# Supplementary Note: Sequence Changes in a Minibinder Against a Woesearchaeal Acyltransferase

The target is 1-acyl-sn-glycerol-3-phosphate acyltransferase from Candidatus Woesearchaeota archaeon.

Target sequence: MVLYKLSGAIVNLYLNARYFVDIEGLENIPKTGAGIVVSNHRATNDIFLLGGFVPRHLHFIAKEELFTGEGLRGKIASLYMNDMRAIPVNRNGNESGVLKKCLSYLNKGELLAIFPEGTRYQDEHVHSFKPLASLLAQKKNVPIIPLGIHGSEQKRLWTDISMVVGEALWPQEGESREELTYRSELAVSELSGYKAPRKD

Starting minibinder, the first template: DDDDDDDDRRSPRERLEERRALRRRIFARLIRSILEKGDPDAQKGLLYFLLNKSNLEDNPLLREVVEEFRERFGDDDDDFFRRRR

Here is the predicted structure of the unmutated complex.
Amino acid sequence: MVLYKLSGAIVNLYLNARYFVDIEGLENIPKTGAGIVVSNHRATNDIFLLGGFVPRHLHFIAKEELFTGEGLRGKIASLYMNDMRAIPVNRNGNESGVLKKCLSYLNKGELLAIFPEGTRYQDEHVHSFKPLASLLAQKKNVPIIPLGIHGSEQKRLWTDISMVVGEALWPQEGESREELTYRSELAVSELSGYKAPRKD
Amino acid sequence: DDDDDDDDRRSPRERLEERRALRRRIFARLIRSILEKGDPDAQKGLLYFLLNKSNLEDNPLLREVVEEFRERFGDDDDDFFRRRR
């Protein structure tokens, strides 16, 4: 199998050649212990941005299609996802199986990474989050570590991209899942520089 | 206190924007230096790359450097430099 440290170094080298990446708040990533990194999602390369710059191993929850991609880029993404031990999710899949794997990694004191918008968006908003990260955070009493990505959808070389990691959001006593999800949405919106999700 | 210079009241977004502006100035100066040292064939190749593959939209200083050196080649080279879409 590909050496995990070598693939991380290659990804980091590629990203620094491809973009001008500005990073703030990496100290907010816990050095040890379980947690859930949540980020907005704008481009396929966001997985590489998180995996290449966040200094701990992240277990991504990602669409099954990323594990079976076609073409050179698709195969590279598939290899990276398997090397990272990402958790595949499909529309018809066993949701309890995904939840069980997520809980297993959290029980081991490891980090999950979730793009809770459920797909990529390239407008000026962060979009509403699905509640999985909040559910897991509340069930295991672990922090959500919000992360904002700005500009990663741009295709030209040396595009300015930012990644800003915010302070941990701990589940609070009496807090509903929806309230924690909303706090994470607002944090990611502020960190990314995009507008909060639209409200009716 | 020893951290007085680190008493930064700016938002993370503002700090990023300041660093970004500085980097853009330094990068434009670096590209100018590389272009100044190149022979005409090397200049032509780098200019083609900058015009067609790099992000000039958000860096007006780099755009000025690129246009300055492009003008040295005149109108006859416009087809070489023009991006084909």

Every structure and every outcome below is computed; none of it has been measured in a binding experiment.

## Helix 1 beside D22 and D160

Trial 1 introduces R20→K + R24→Y in helix 1 of the binder. Following these mutations, the complex with the target is predicted to be less stable. In the template, R20 forms salt bridges with target D22 and D160 and lies against D160, while R24 forms a salt bridge with D160. Neither new side chain is placed reliably by the model. Lysine keeps the positive charge but tyrosine does not, so lost charge pairing at D160 may contribute. The template is unchanged.

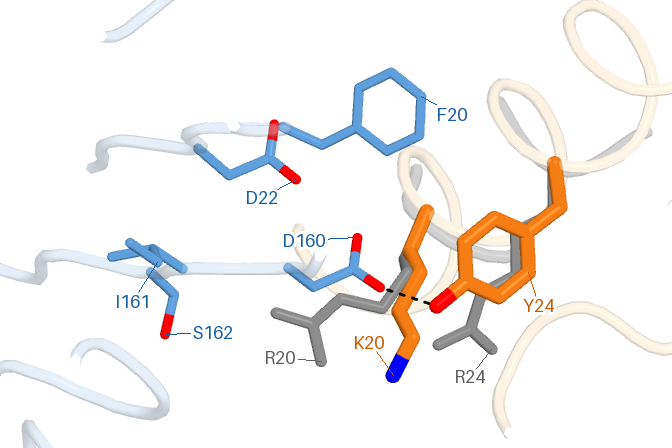
R20→K + R24→Y near target D22 and D160, with the old side chains gray, the new ones orange and the target's residues blue. These views use one predicted model apiece and draw its polar contacts as dashes; a bond that most other predictions lack is treated as absent in the text.

## The loop after helix 2

Trial 2 introduces S54→Q + N55→D, two neighbors in the loop that follows helix 2. In a word, the pair is worse, by prediction. In the template, S54 rests against target W158, and the backbone of N55 hydrogen-bonds with the backbone of L157. The model does not settle on a trustworthy position for either replacement, so the contacts cannot show which mutation costs more. The template stays as it was.

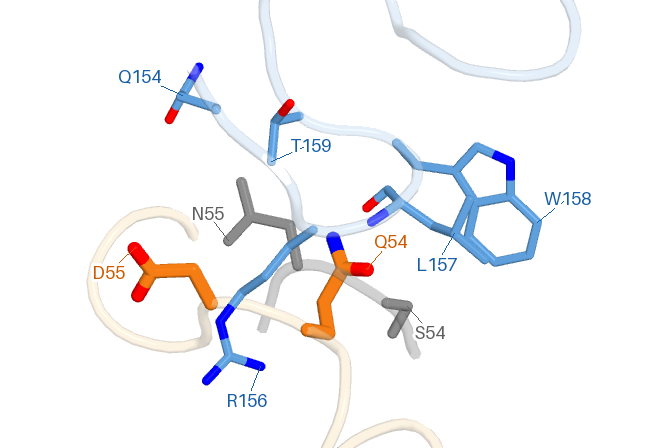
S54→Q + N55→D beside target R156, L157 and W158.

## Helix 1 beside D22 and E24

Trial 3 makes a single mutation, L16→I, in helix 1. What it does to predicted binding is strengthen it, by a large margin. Residue 16 lies against target D22 and E24 both before and after. The differences are at its neighbors: P12 now also lies against E24, and R19 adds a salt bridge with D22 to the one it has with E24. The changed shape of the side chain probably lets helix 1 settle more closely here. L16→I is carried forward into the template.

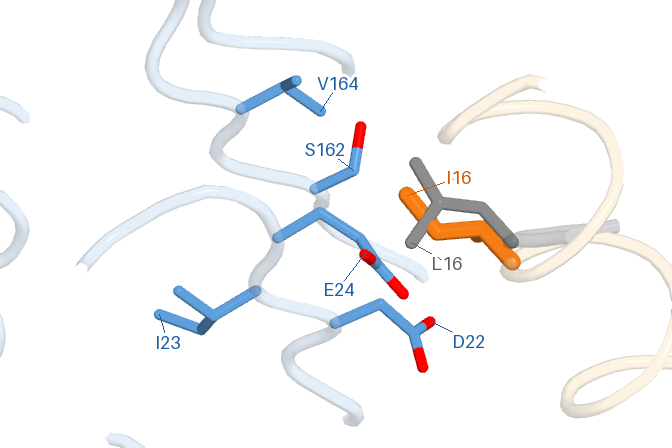
L16→I beside target D22 and E24.

Trial 4 combines R19→Q in helix 1 with D58→V in the loop after helix 2. With both mutations, the overall complex seems far more loosely bound, according to the prediction. R19 holds salt bridges with target D22 and E24; Q19 has only a marginal contact with D22. D58 sits near D160, a like charge, and V58 merely grazes Q154 and D160. N55 gains contact with R156. The likeliest cost is the lost positive charge at position 19, though the trial does not separate the two mutations. The template is kept.

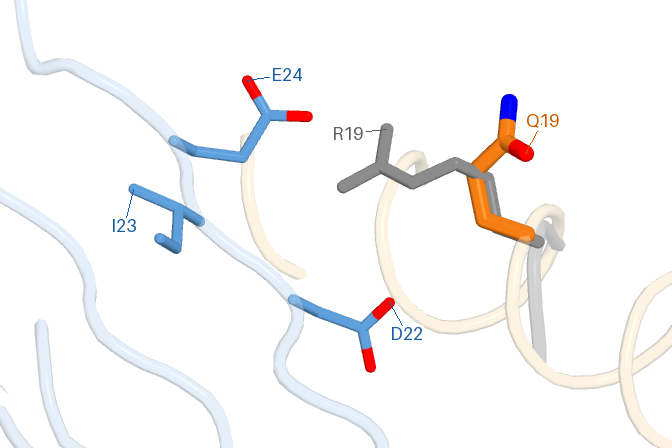
R19→Q beside target D22 and E24.

## The end of helix 2 and its loop

Trial 5 introduces N55→R + D58→S. For this variant, predicted affinity for the target relative to the template falls. N55 pairs backbone to backbone with target L157, and also hydrogen-bonds to T159 and lies against it. R55 gives up both hydrogen bonds, gains one to Q154, and lies against R156 and T159. S58 has only slight contact with D160, and N52 loses its backbone hydrogen bond to R156. Setting an arginine against R156 brings like charges together, which may disturb this edge. Neither mutation is carried forward.

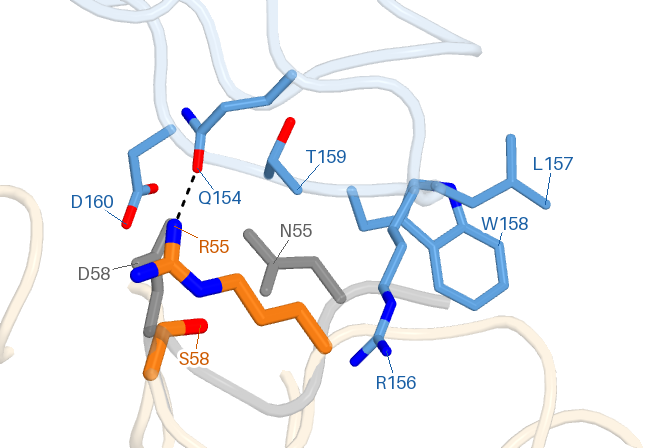
N55→R + D58→S beside target Q154, R156, T159 and D160.

Trial 6 pairs R13→E in helix 1 with L50→R in helix 2. Following these mutations, the complex is predicted to be much less stable. R13 lightly contacts target E190 and G193, and L50 lightly contacts W158. The variant's own interface is not modelled with confidence, so its contacts cannot be compared. An acid at position 13 would face E190 with a like charge, a plausible part of the loss, but the share due to L50→R is unknown. The template remains in place.

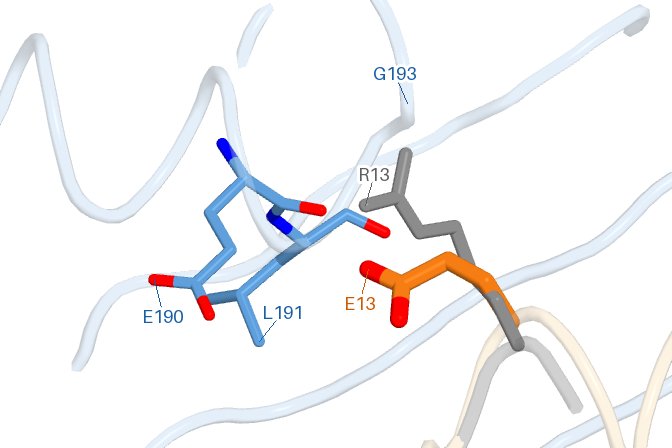
R13→E near target E190 and G193, with the variant laid onto the earlier design's pose.

Trial 7 introduces N52→K + N55→G. In a word, the combination is much worse, by prediction. In the template, the backbone of N52 hydrogen-bonds to target R156, while N55 pairs with the backbone of L157 and also reaches T159. The model gives no dependable position for K52 or G55. Glycine has no side chain with which to replace the asparagine's contacts at T159, which may be part of the loss. Both mutations are dropped.

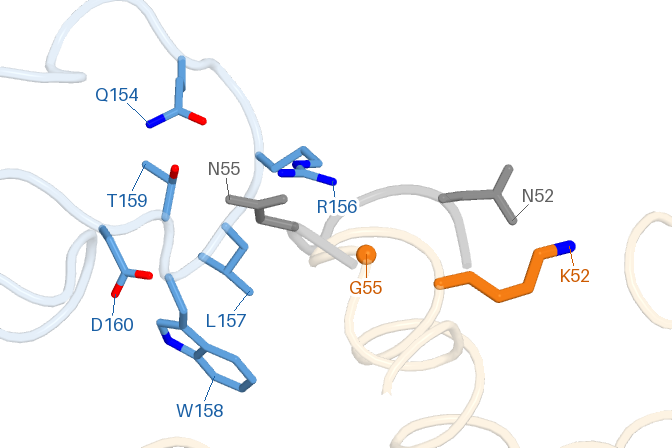
N52→K + N55→G beside target R156, L157 and T159.

## Helix 1 beside E24 and V164

Trial 8 introduces P12→H + R19→Y. What the pair does to predicted binding is weaken it, severely. P12 lies against target E24 and V164; H12 keeps both contacts and adds a hydrogen bond to E24. Y19, by contrast, only brushes D22 and E24, where R19 forms salt bridges with both. Because contacts at position 12 are maintained, the loss more likely comes from replacing a charged side chain with an uncharged one at position 19. The template does not change.

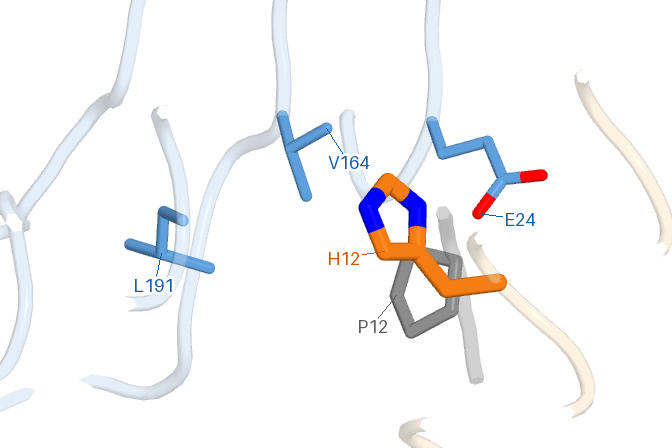
P12→H beside target E24 and V164.

## Helix 2 beside L157

Trial 9 makes one mutation, K53→E, near the end of helix 2. With it, the overall complex seems about as tightly bound, by prediction. K53 meets target L157 through a hydrogen bond between the two backbones, and E53 makes the same one. Even a reversal of charge matters little, presumably because the side chain has no part in this contact. The mutation is not carried forward.

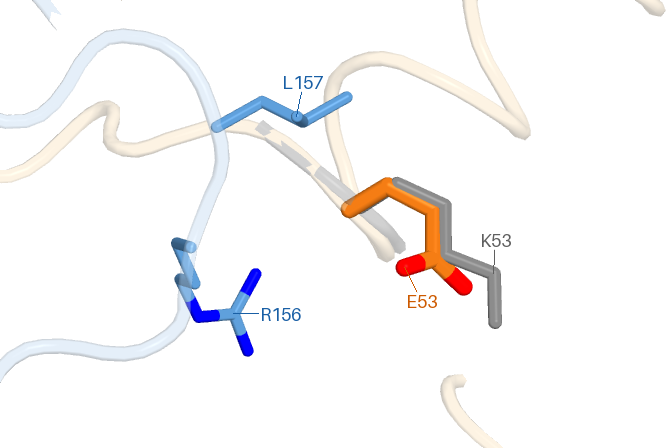
K53→E beside target R156 and L157.

Trial 10 introduces K53→F + D58→Y. For this variant, predicted affinity relative to the template falls. F53 keeps the backbone pairing with target L157. D58 lies near the like-charged D160, whereas Y58 has only a faint contact with Q154. I16, over in helix 1, gains contact with S162. These contacts do not explain the loss, and the trial does not assign it to either mutation. The template stands.

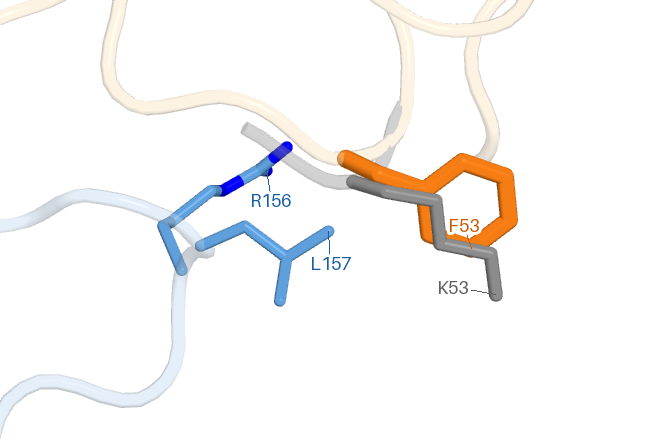
K53→F beside target R156 and L157.

## Positions at the edge

Trial 11 makes one mutation, R85→K, at the binder's last residue. Following it, the complex is predicted to be about equally stable. Neither arginine nor lysine keeps any lasting contact with the target here, and both carry a positive charge, so a negligible effect is unsurprising. The template keeps R85.

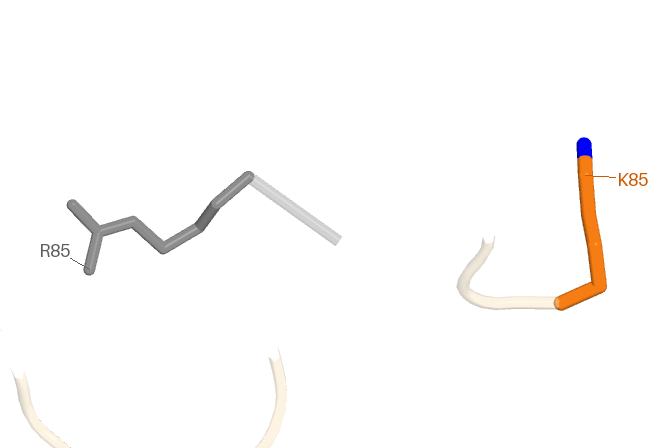
R85→K, with the old binder laid onto the new pose and no target residue close enough to be drawn.

Trial 12 introduces R13→Q + K53→H. In a word, the pair is neutral, by prediction. R13 has only light contact with target E190 and G193, and Q13 has no lasting contact at all. H53 retains the backbone hydrogen bonding with L157. Little seems to depend on the arginine at position 13, since its weak contacts can go without a visible penalty. Neither mutation enters the template.

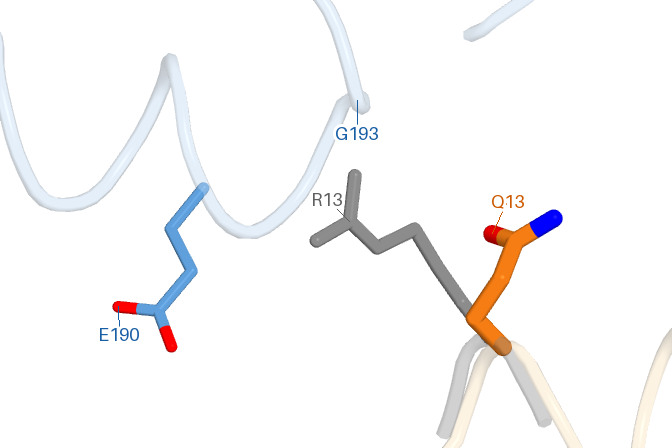
R13→Q near target E190 and G193.

Trial 13 introduces R13→L + R25→P, both in helix 1. What they do to predicted binding is strengthen it. L13 makes light contact with a wider group of target residues: S162, V164, E190, L191, S192 and G193. Position 25 has no lasting contact before or after. Elsewhere, I16 reaches S162, R19 hydrogen-bonds to the backbone of I23, and N55 lies against R156. A nonpolar side chain at position 13 probably suits nearby V164 and L191, but R25→P is untested alone and may also contribute. Both mutations are carried forward.

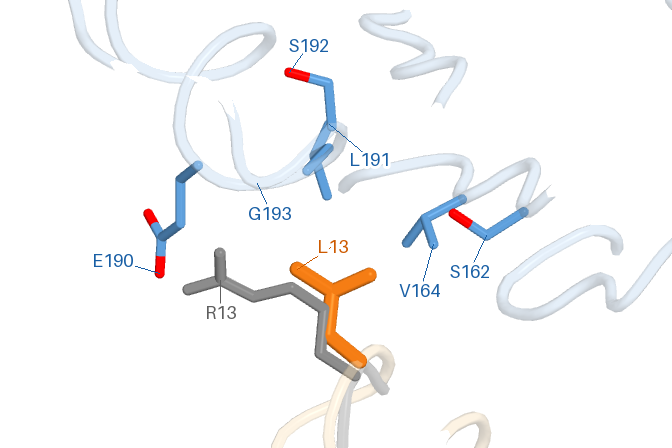
R13→L near target S162, V164, E190 and L191.

## Helix 1 from F20 to E24

Trial 14 combines R23→H in helix 1 with K53→R in helix 2. With both mutations, the overall complex seems more loosely bound, by prediction. R23 lies against target F20 and forms salt bridges with D22 and D160; H23 has no lasting contact. R53 keeps the backbone pairing with L157. The loss therefore probably reflects the missing charge pairs and F20 contact at position 23. The template is retained.

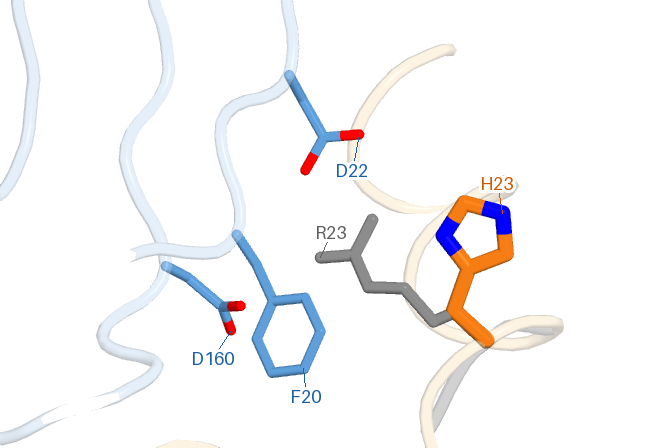
R23→H beside target F20, D22 and D160.

Trial 15 introduces I16→E + R23→H. For this variant, predicted affinity relative to the template falls steeply. I16 lies against target D22, E24 and S162, and R23 makes the contacts described in trial 14. The model places neither replacement with confidence. Glutamate at position 16 would bring negative charge towards D22 and E24, so repulsion is a reasonable suspicion, on top of whatever R23→H costs. Both mutations are discarded.

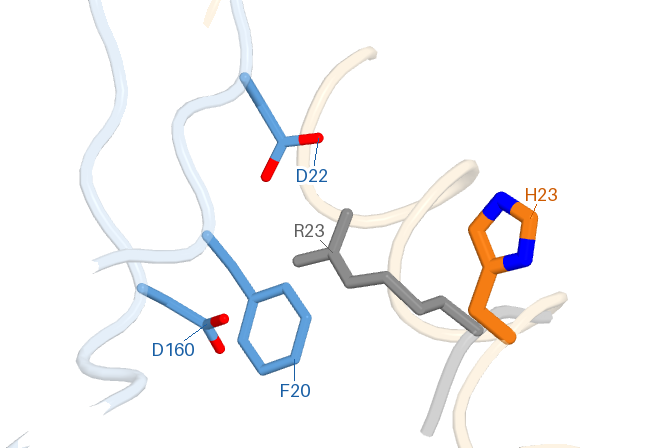
R23→H beside target F20, D22 and D160, with the variant laid onto the earlier design's pose.

Trial 16 introduces P12→L + K53→L. Following these mutations, the complex is predicted to be less stable. L12 still lies against target E24 and V164 and adds G25, while L53 keeps the backbone pairing with L157. The losses appear elsewhere: R19 and R20 no longer hydrogen-bond to the backbones of I23 and I161, and N55 leaves R156. A slight shift of the binder could account for this, but the contacts do not show which mutation would cause it. The template is unchanged.

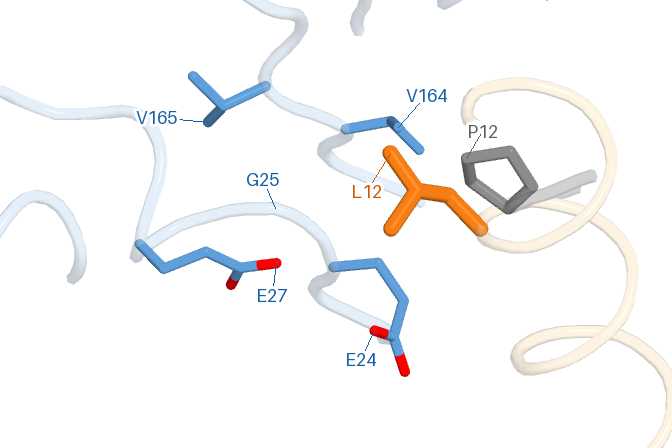
P12→L beside target E24, G25 and V164.

## The best design

The best design is the template from trial 13, which carries L16→I, R13→L and R25→P. It is predicted to bind far better than the starting minibinder.

Best design sequence: DDDDDDDDRRSPLERIEERRALRRPIFARLIRSILEKGDPDAQKGLLYFLLNKSNLEDNPLLREVVEEFRERFGDDDDDFFRRRR

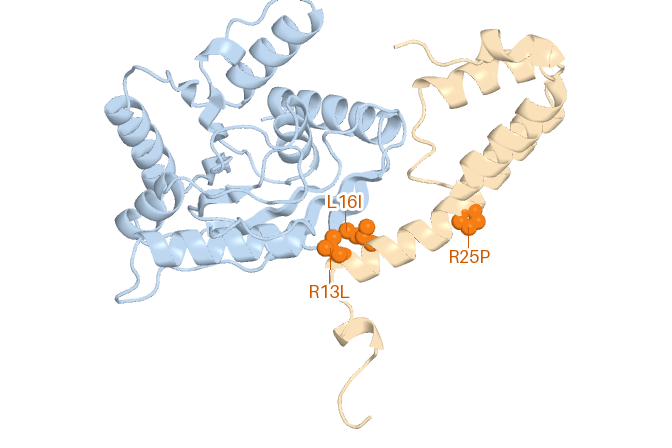
The whole complex, with the target pale blue, the binder pale orange and the side chains that differ from the start shown as orange spheres.

## What this target wants from a binder

The predictions favor a helix that sets positive charge against the target's acidic D22, E24 and D160. R19 and R23 have the clearest support: uncharged glutamine or tyrosine at 19, and histidine at 23, accompany losses in every trial, though always alongside a second mutation. R15, R20 and R24 make similar salt bridges, but R15 is untested, and R20 and R24 are changed only together.

Between these arginines, position 16 favors isoleucine over leucine, the one clear gain shown by a single mutation. An acid there is best avoided. Position 13 tolerates glutamine and seems to favor leucine, with the caveat that R25→P arrives with it. P12 is best kept, although neither of its replacements is tested alone.

On the second side, the predictions favor keeping N55, which meets L157, T159 and R156; aspartate, arginine and glycine all coincide with losses. F49 and S54 lie against W158 and look worth keeping, on thinner evidence. D58 is also safer left alone, despite its like-charged neighbor D160, since all three of its replacements appear in weaker variants. Position 53 is permissive: its backbone makes the contact, and glutamate alone changes little. Position 85 is equally free to vary, at least between arginine and lysine.

The main things to avoid are giving up positive charge opposite the acidic strands, adding negative charge beside them, and disturbing the loop at N55.